A minibinder for a YbjN domain-containing protein

The target was a YbjN domain-containing protein from Aureispira, and the sequence used may represent just one domain of it.

Target sequence: MPILESHRQLINDAILSLGIKPDICQQKENPNLWKLHRGTAQVIIVVQESTNHLEDKVSTISMMSPILQIPTDFEKTKELYDFILDANHKLITESFSVSNQWLLLNSSYYLDDMRRQEIIQMLDALSFHAQSFIRIIGEEFGINQETK

The starting design was a minibinder of 94 residues: MSIIEELKEALAEQEDIGRKFNFIFNALIEATKEERKEIRKIRKKVIEEASEEEKKLLRDNGYIDEDDKPIKNPEKLHGFYADGYKYKDIEKDE

Modelled complex:
């Protein structure tokens, strides 16, 4: 089943309850995509149809926050990945991944049973940790990311 | 309806001071230079009318500093704001 307008409205209601006009965050070219910020952290929200391990079609919500771009030939790559794997063990609902040399913090859930408050909680937790990790990893590994 | 009227209506509907501040920041993004002057006056009034408990919440979430002045750098805020906010462009009209 394709993503329904009720799914998008649930995300919009959550964003509005945070004091943000959702149409500013919702992308015109893709209404299943929202972009917003908390502090230094950008958060990207995607709702989509996915396939679960039983081959069922399910609706999912995913949030991701770019933490930093890993430098080419970074000499401390092993130490960074060890840190990330240790953090993944300790995080409750979020996890790190690497895509196209970007270190990302991610969270994903099945959307069908979510209510506005769970979306707000998901967004709050992801963005809080993303802010913290941007600072901690940047300082610990000496990676300076300029964003504009 | 003007962005100022929309903001005032949104603020009247909110009991949560943190949400009021998020509406204010996001209005600043959409506003003209002239509208930003009025929005900053609204922000000041919201801070002045806040209870001590509300001010503590604003400080704890990085919306105001220890002198009850708004924190203008969005990277220091624990609150949410829309993508594309450029605090230098918005606050330099002050």
């Amino acid at each position: 089943m394709p993503i329904l307008e009720s799914h998008r409205q649930l995300i919009n209601d959550a964003i509005l309850s945070l004091g943000i006009k959702p149409d500013i965050c919702q992308q015109k070219e893709n209404p299943n995509l929202w972009k917003l910020h908390r502090g230094t952290a950008q958060v990207i929200i995607v709702v989509q149809e996915s396939t679960n391990h039983l081959e069922d079609k399910v609706s999912t919500i995913s949030m991701m926050s770019p933490i930093l771009q890993i430098p080419t030939d970074f000499e401390k790559t092993k130490e960074l990945y060890d840190f990330i794997l240790d953090a993944n063990h300790k995080l409750i609902t979020e996890s790190f991944s690497v895509s196209n040399q970007w270190l990302l913090l991610n969270s994903s859930y099945y959307l069908d049973d979510m209510r506005r408050q769970e979306i707000i909680q998901m967004l709050d937790a992801l963005s809080f940790h993303a802010q913290s990790f941007i600072r901690i990893i940047g300082e610990e590994f000496g990676i300076n990311q300029e964003t504009k | 309806m003007s962005i100022i009227e929309e903001l005032k209506e949104a603020l009247a509907e909110q009991e949560d001071i943190g949400r009021k501040f998020n509406f204010i920041f996001n209005a600043l993004i959409e506003a003209t230079k002239e509208e930003r002057k009025e929005i900053r006056k609204i922000r000041k009034k919201v801070i002045e009318e806040a209870s001590e408990e509300e001010k503590k919440l604003l400080r704890d979430n990085g919306y105001i500093d220890e002198d009850d002045k708004p924190i203008k750098n969005p990277e220091k805020l624990h609150g949410f704001y829309a993508d594309g906010y450029k605090y230098k462009d918005i606050e330099k009209d002050e």

The site on the target brought together helical residues such as Leu16, Leu18, Leu123 and Ser127, strand residues including Lys35 to Arg38 and Val43, and loop residues such as Gly19 to Lys21, Gly39 and Thr40. All structures and binding outcomes here came from computation, not experiment. Each variant carried one mutation and was compared with the parent, the best design up to that point.

The first variant put alanine in place of Glu30, in the binder's second helix. The starting design had no reliable placement on the target, so the glutamate had no known partners. Predicted binding was essentially unchanged. The variant's position was just as uncertain, and the mutation was set aside.

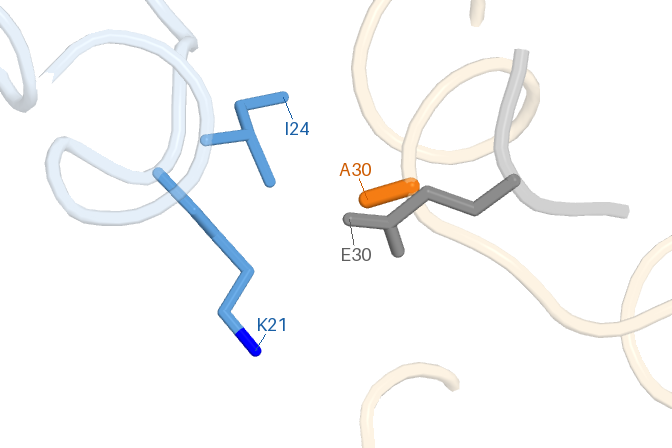
Alanine in place of binder Glu30, with target Lys21 and Ile24; in close-ups the old side chain is gray, the new one orange and the target's residues blue. Only one of the repeated predictions is pictured each time, with dashes for its possible hydrogen bonds; the text follows the consensus of the predictions, so the two can differ.

Histidine was tried in place of Asp83, a binder loop residue that likewise had no assignable contacts. This was predicted to weaken binding. The mutation removed a negative charge, but with neither design placed reliably, contacts could not explain the result. Asp83 stayed.

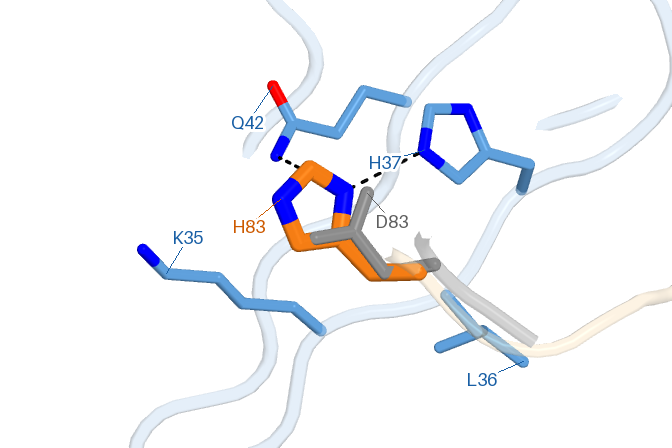
Histidine in place of binder Asp83, with target Lys35, Leu36, His37 and Gln42.

In the same loop, tryptophan went in place of Phe80, whose partners were also unknown. The modelled interface improved, and this variant became the parent. The binder now had a well-defined position, with Trp80 resting against the target's Leu18, Ile20, Leu36, His37, Arg38, Val43, Leu123 and Ser127. The larger ring system probably filled this mostly hydrophobic pocket between helices and strands well enough to anchor the binder.

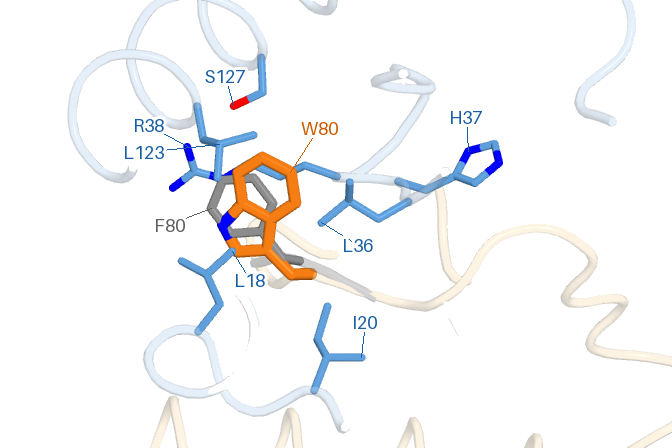
Tryptophan in place of binder Phe80, with target Leu18, Ile20, Leu36, His37, Arg38, Leu123 and Ser127.

Next came glycine in place of Asn26, which lay in the binder's second helix against target Ile20. The mutation was expected to reduce affinity and was dropped. The model no longer settled on a binding position. Glycine offers no side chain for packing and tends to destabilize helices, and either effect may have contributed.

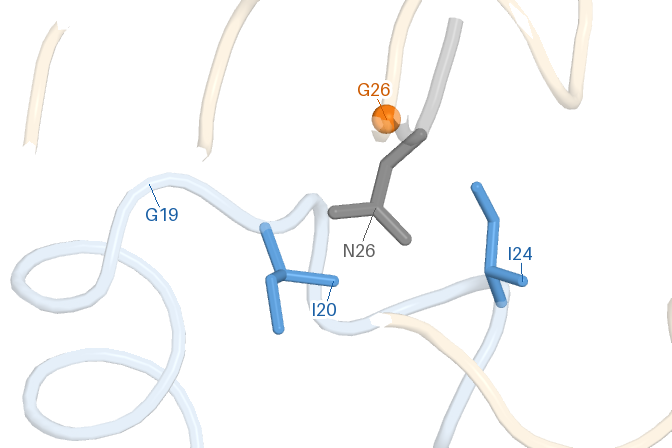
Glycine in place of binder Asn26, with target Gly19, Ile20 and Ile24.

Another variant had asparagine in place of His78, a binder loop residue that hydrogen-bonded to target Arg38 through its backbone. It was predicted to strengthen binding greatly and took over as parent. Asn78 bonded to Arg38 through its side chain instead. A compact, neutral amide may have met the arginine with better geometry than the histidine ring allowed.

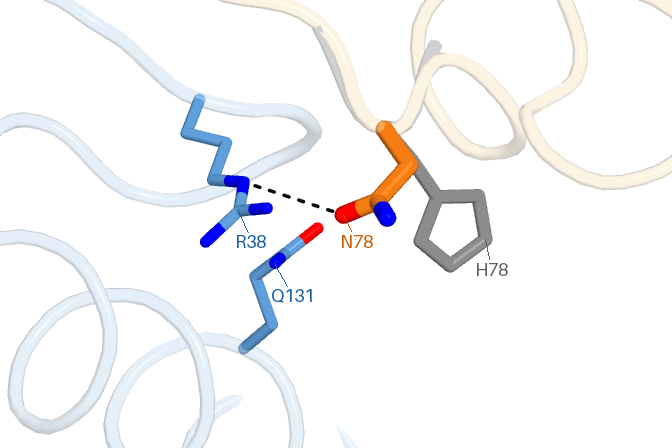
Asparagine in place of binder His78, with target Arg38 and Gln131.

Histidine was then put in place of Phe23. From the binder's second helix, the phenylalanine touched target Leu16, Gly19 and Ile20 and shared a backbone hydrogen bond with Gly19. The modelled interface deteriorated sharply, so Phe23 remained. His23 kept only the packing against Gly19, suggesting that a smaller, more polar ring was a poor match for this nonpolar patch.

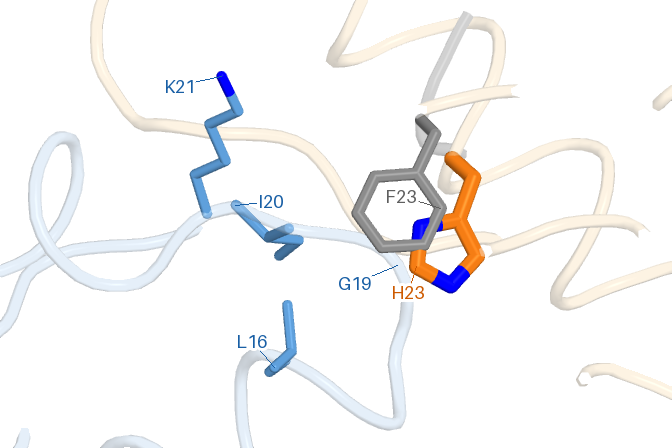
Histidine in place of binder Phe23, with target Leu16, Gly19, Ile20 and Lys21.

With aspartate in place of Asn78, the binder's hydrogen-bonding partner for target Arg38 acquired a negative charge. A large drop in affinity was expected, and the parent kept its asparagine. Asp78 did form a salt bridge with Arg38, and binder Gly79 gained a backbone hydrogen bond with target Gly39. However, binder Glu75 lost contact with target Thr40, and binder Tyr81 with target Arg38. The loop apparently shifted, at a cost the salt bridge did not repay.

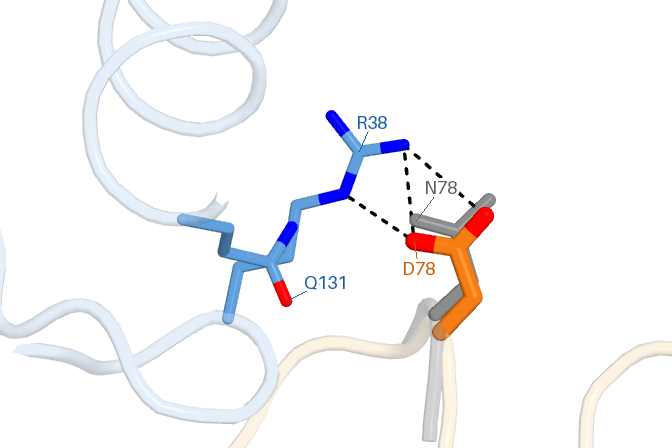
Aspartate in place of binder Asn78, with target Arg38 and Gln131.

Tyrosine in place of Trp80 altered the binder ring seated among target Leu18, Leu36, Val43, Leu123 and their neighbours. This was expected to hurt binding and was not kept. Tyr80 hydrogen-bonded to target Ser127 but no longer reached His37 or Val43, and binder Tyr81 came away from target Arg38. The smaller ring probably filled the pocket less completely.

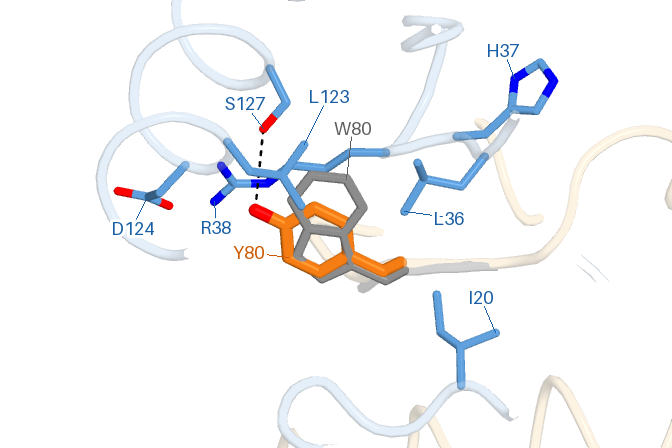
Tyrosine in place of binder Trp80, with target Ile20, Leu36, His37, Arg38, Leu123, Asp124 and Ser127.

One position along, glutamine was put in place of Tyr81. This binder residue lay across target His37, Arg38 and Gly39, paired its backbone with that of His37, and hydrogen-bonded to the backbone of Gly39. Binding was predicted to weaken severely, and the mutation was discarded. The binder could no longer be placed with confidence, perhaps because a flexible amide could not replace the ring's broad, flat surface.

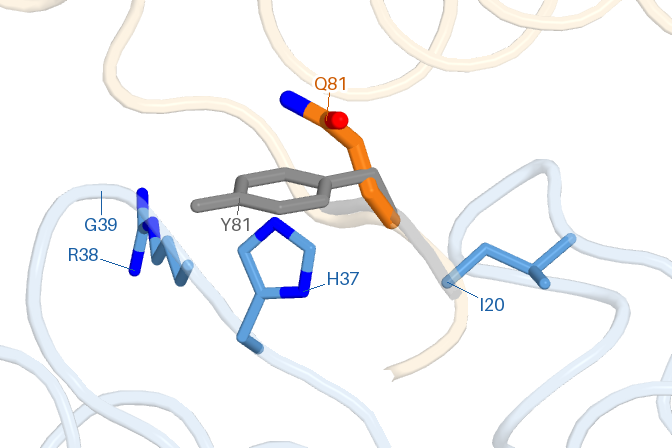
Glutamine in place of binder Tyr81, with target Ile20, His37, Arg38 and Gly39.

Serine in place of Tyr81 put a short hydroxyl side chain at the same position beside target His37 to Gly39. The modelled interface deteriorated greatly, and tyrosine was retained. Ser81 preserved only the backbone bond with His37. Binder Glu30 picked up target Lys21, and binder Asn78 bonded to target Gln131, but binder Asn22 lost its contact with target Gly19, while Phe23 lost its packing on Leu16 and its bond to Gly19. Together, the two replacements suggested that the tyrosine helped hold the whole binder in position.

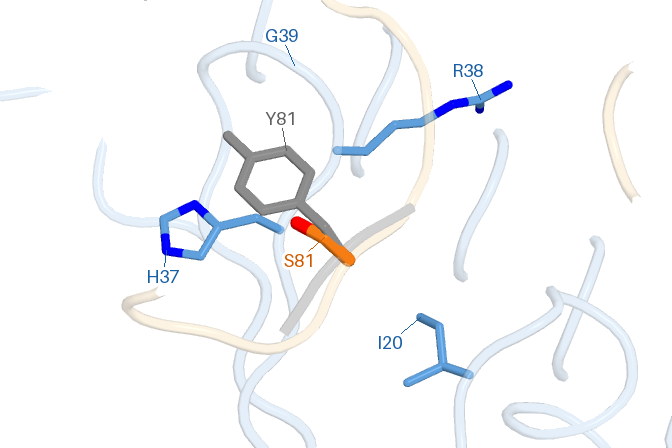
Serine in place of binder Tyr81, with target Ile20, His37, Arg38 and Gly39.

Glutamine went in place of Leu77, a binder loop residue whose backbone hydrogen-bonded to that of target Gly39. The mutation was expected to enhance affinity and was carried into the new parent. Gln77 gave up that bond and only grazed target Gly39 and Gln131, while binder Asn78 gained a backbone hydrogen bond to target Arg38. The benefit was therefore probably indirect, with a polar side chain letting the loop settle differently.

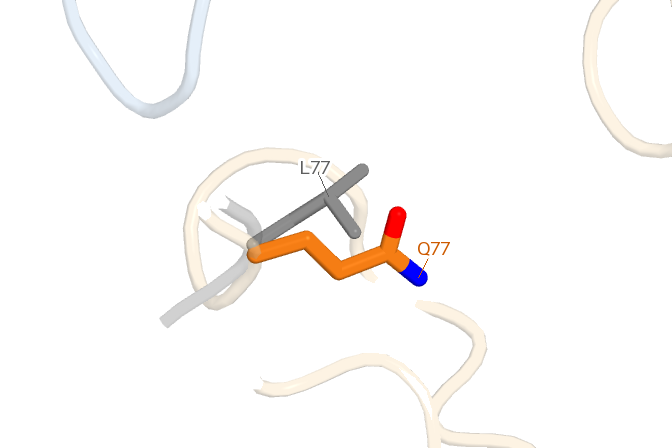
Glutamine in place of binder Leu77, with no target residue close enough to be drawn.

Leucine was tried in place of Asn26, the binder helix residue resting on target Ile20. It was predicted to weaken binding substantially and was rejected. No dependable binding position emerged, even though leucine suits helices and might seem a natural partner for isoleucine. Since glycine had also fared poorly, asparagine's particular size or polarity may have mattered, though the contacts did not establish why.

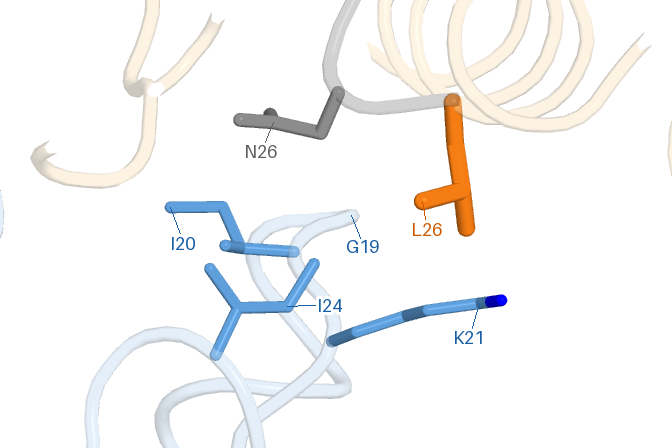
Leucine in place of binder Asn26, with target Gly19, Ile20, Lys21 and Ile24.

Histidine in place of Phe23 was revisited in the parent carrying Gln77, where the phenylalanine touched target Leu16 and Gly19 and bonded to the Gly19 backbone. The change was expected to hurt binding, and Phe23 stayed. His23 retained the Gly19 contacts and added a side-chain hydrogen bond to that backbone, but lost Leu16. That loss was common to both histidine variants, pointing to the value of hydrophobic packing here.

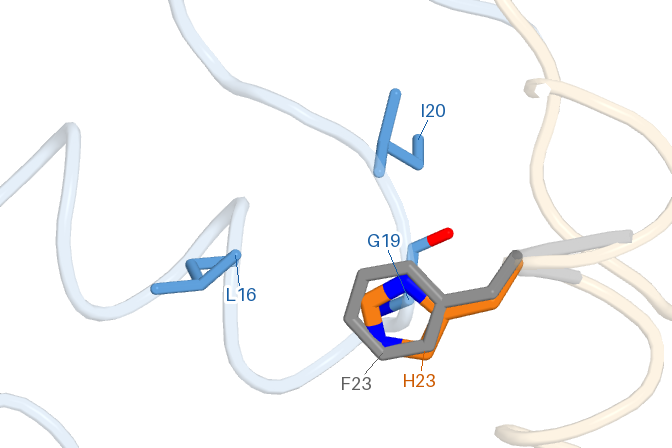
Histidine in place of binder Phe23, with target Leu16, Gly19 and Ile20.

Tyrosine in place of Trp80 was also repeated in this parent, whose tryptophan contacted target Leu18, Leu36, His37, Arg38, Val43, Leu123 and Ser127. The modelled interface deteriorated, leaving the parent as it was. Tyr80 touched Ile20 and hydrogen-bonded to Arg38, but lost His37, Val43 and Ser127. Once more, a polar bond seemed insufficient to offset poorer filling of the pocket.

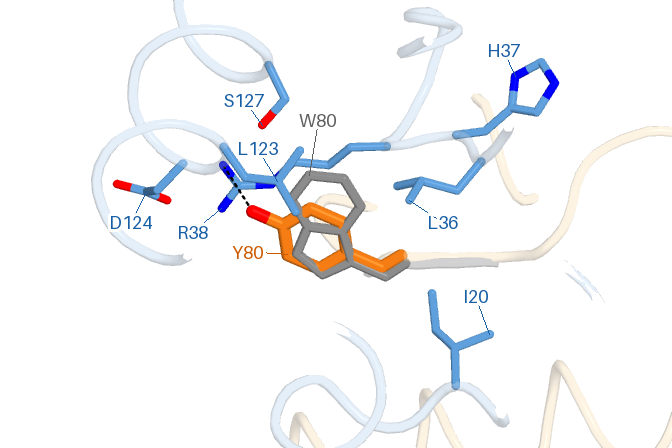
Tyrosine in place of binder Trp80, with target Ile20, Leu36, His37, Arg38, Leu123, Asp124 and Ser127.

Asparagine was put in place of Gly62, a binder loop residue with no lasting target contact. Predicted affinity stayed about the same, and the mutation was not adopted. Asn62 made no consistent contact either, as would fit a position away from the interface.

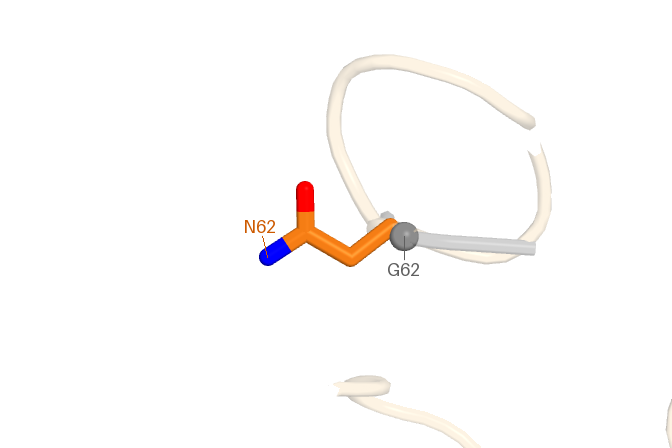
Asparagine in place of binder Gly62, with no target residue close enough to be drawn.

The best design overall thus carried Gln77, Asn78 and Trp80. It had a confidently modelled interface and was predicted to bind far more strongly than the starting design.

Final sequence: MSIIEELKEALAEQEDIGRKFNFIFNALIEATKEERKEIRKIRKKVIEEASEEEKKLLRDNGYIDEDDKPIKNPEKQNGWYADGYKYKDIEKDE

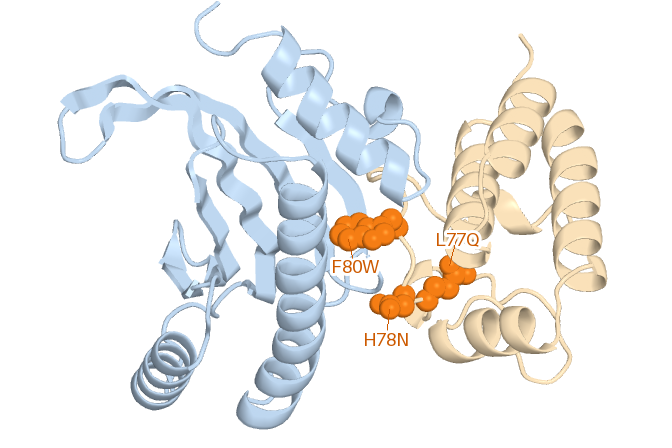
The whole final complex, with the target pale blue, the binder pale orange and the side chains that differ from the start as orange spheres.

The predictions favored a binder whose loop supplied large aromatic side chains: tryptophan at 80 for the target pocket around Leu18, Leu36, Val43 and Leu123, and tyrosine at 81 along target His37 to Gly39. They favored a neutral amide at binder position 78 to bond with target Arg38, and glutamine over leucine at 77. In the binder's second helix, they favored hydrophobic Phe23 against target Leu16 and Gly19, and Asn26 against target Ile20. Binder Asp83, preferred over histidine, ended up hydrogen-bonded to target His37 and Gln42. Binder Glu6 and Glu30 formed salt bridges with target Lys21, although their value in the final interface went untested.

The changes to avoid, by these predictions, were smaller side chains at binder positions 80 and 81, a polar ring at 23, glycine or leucine at 26, and a negative charge at 78. On this target, an added hydrogen bond or salt bridge was generally not favored when it came at the expense of packing.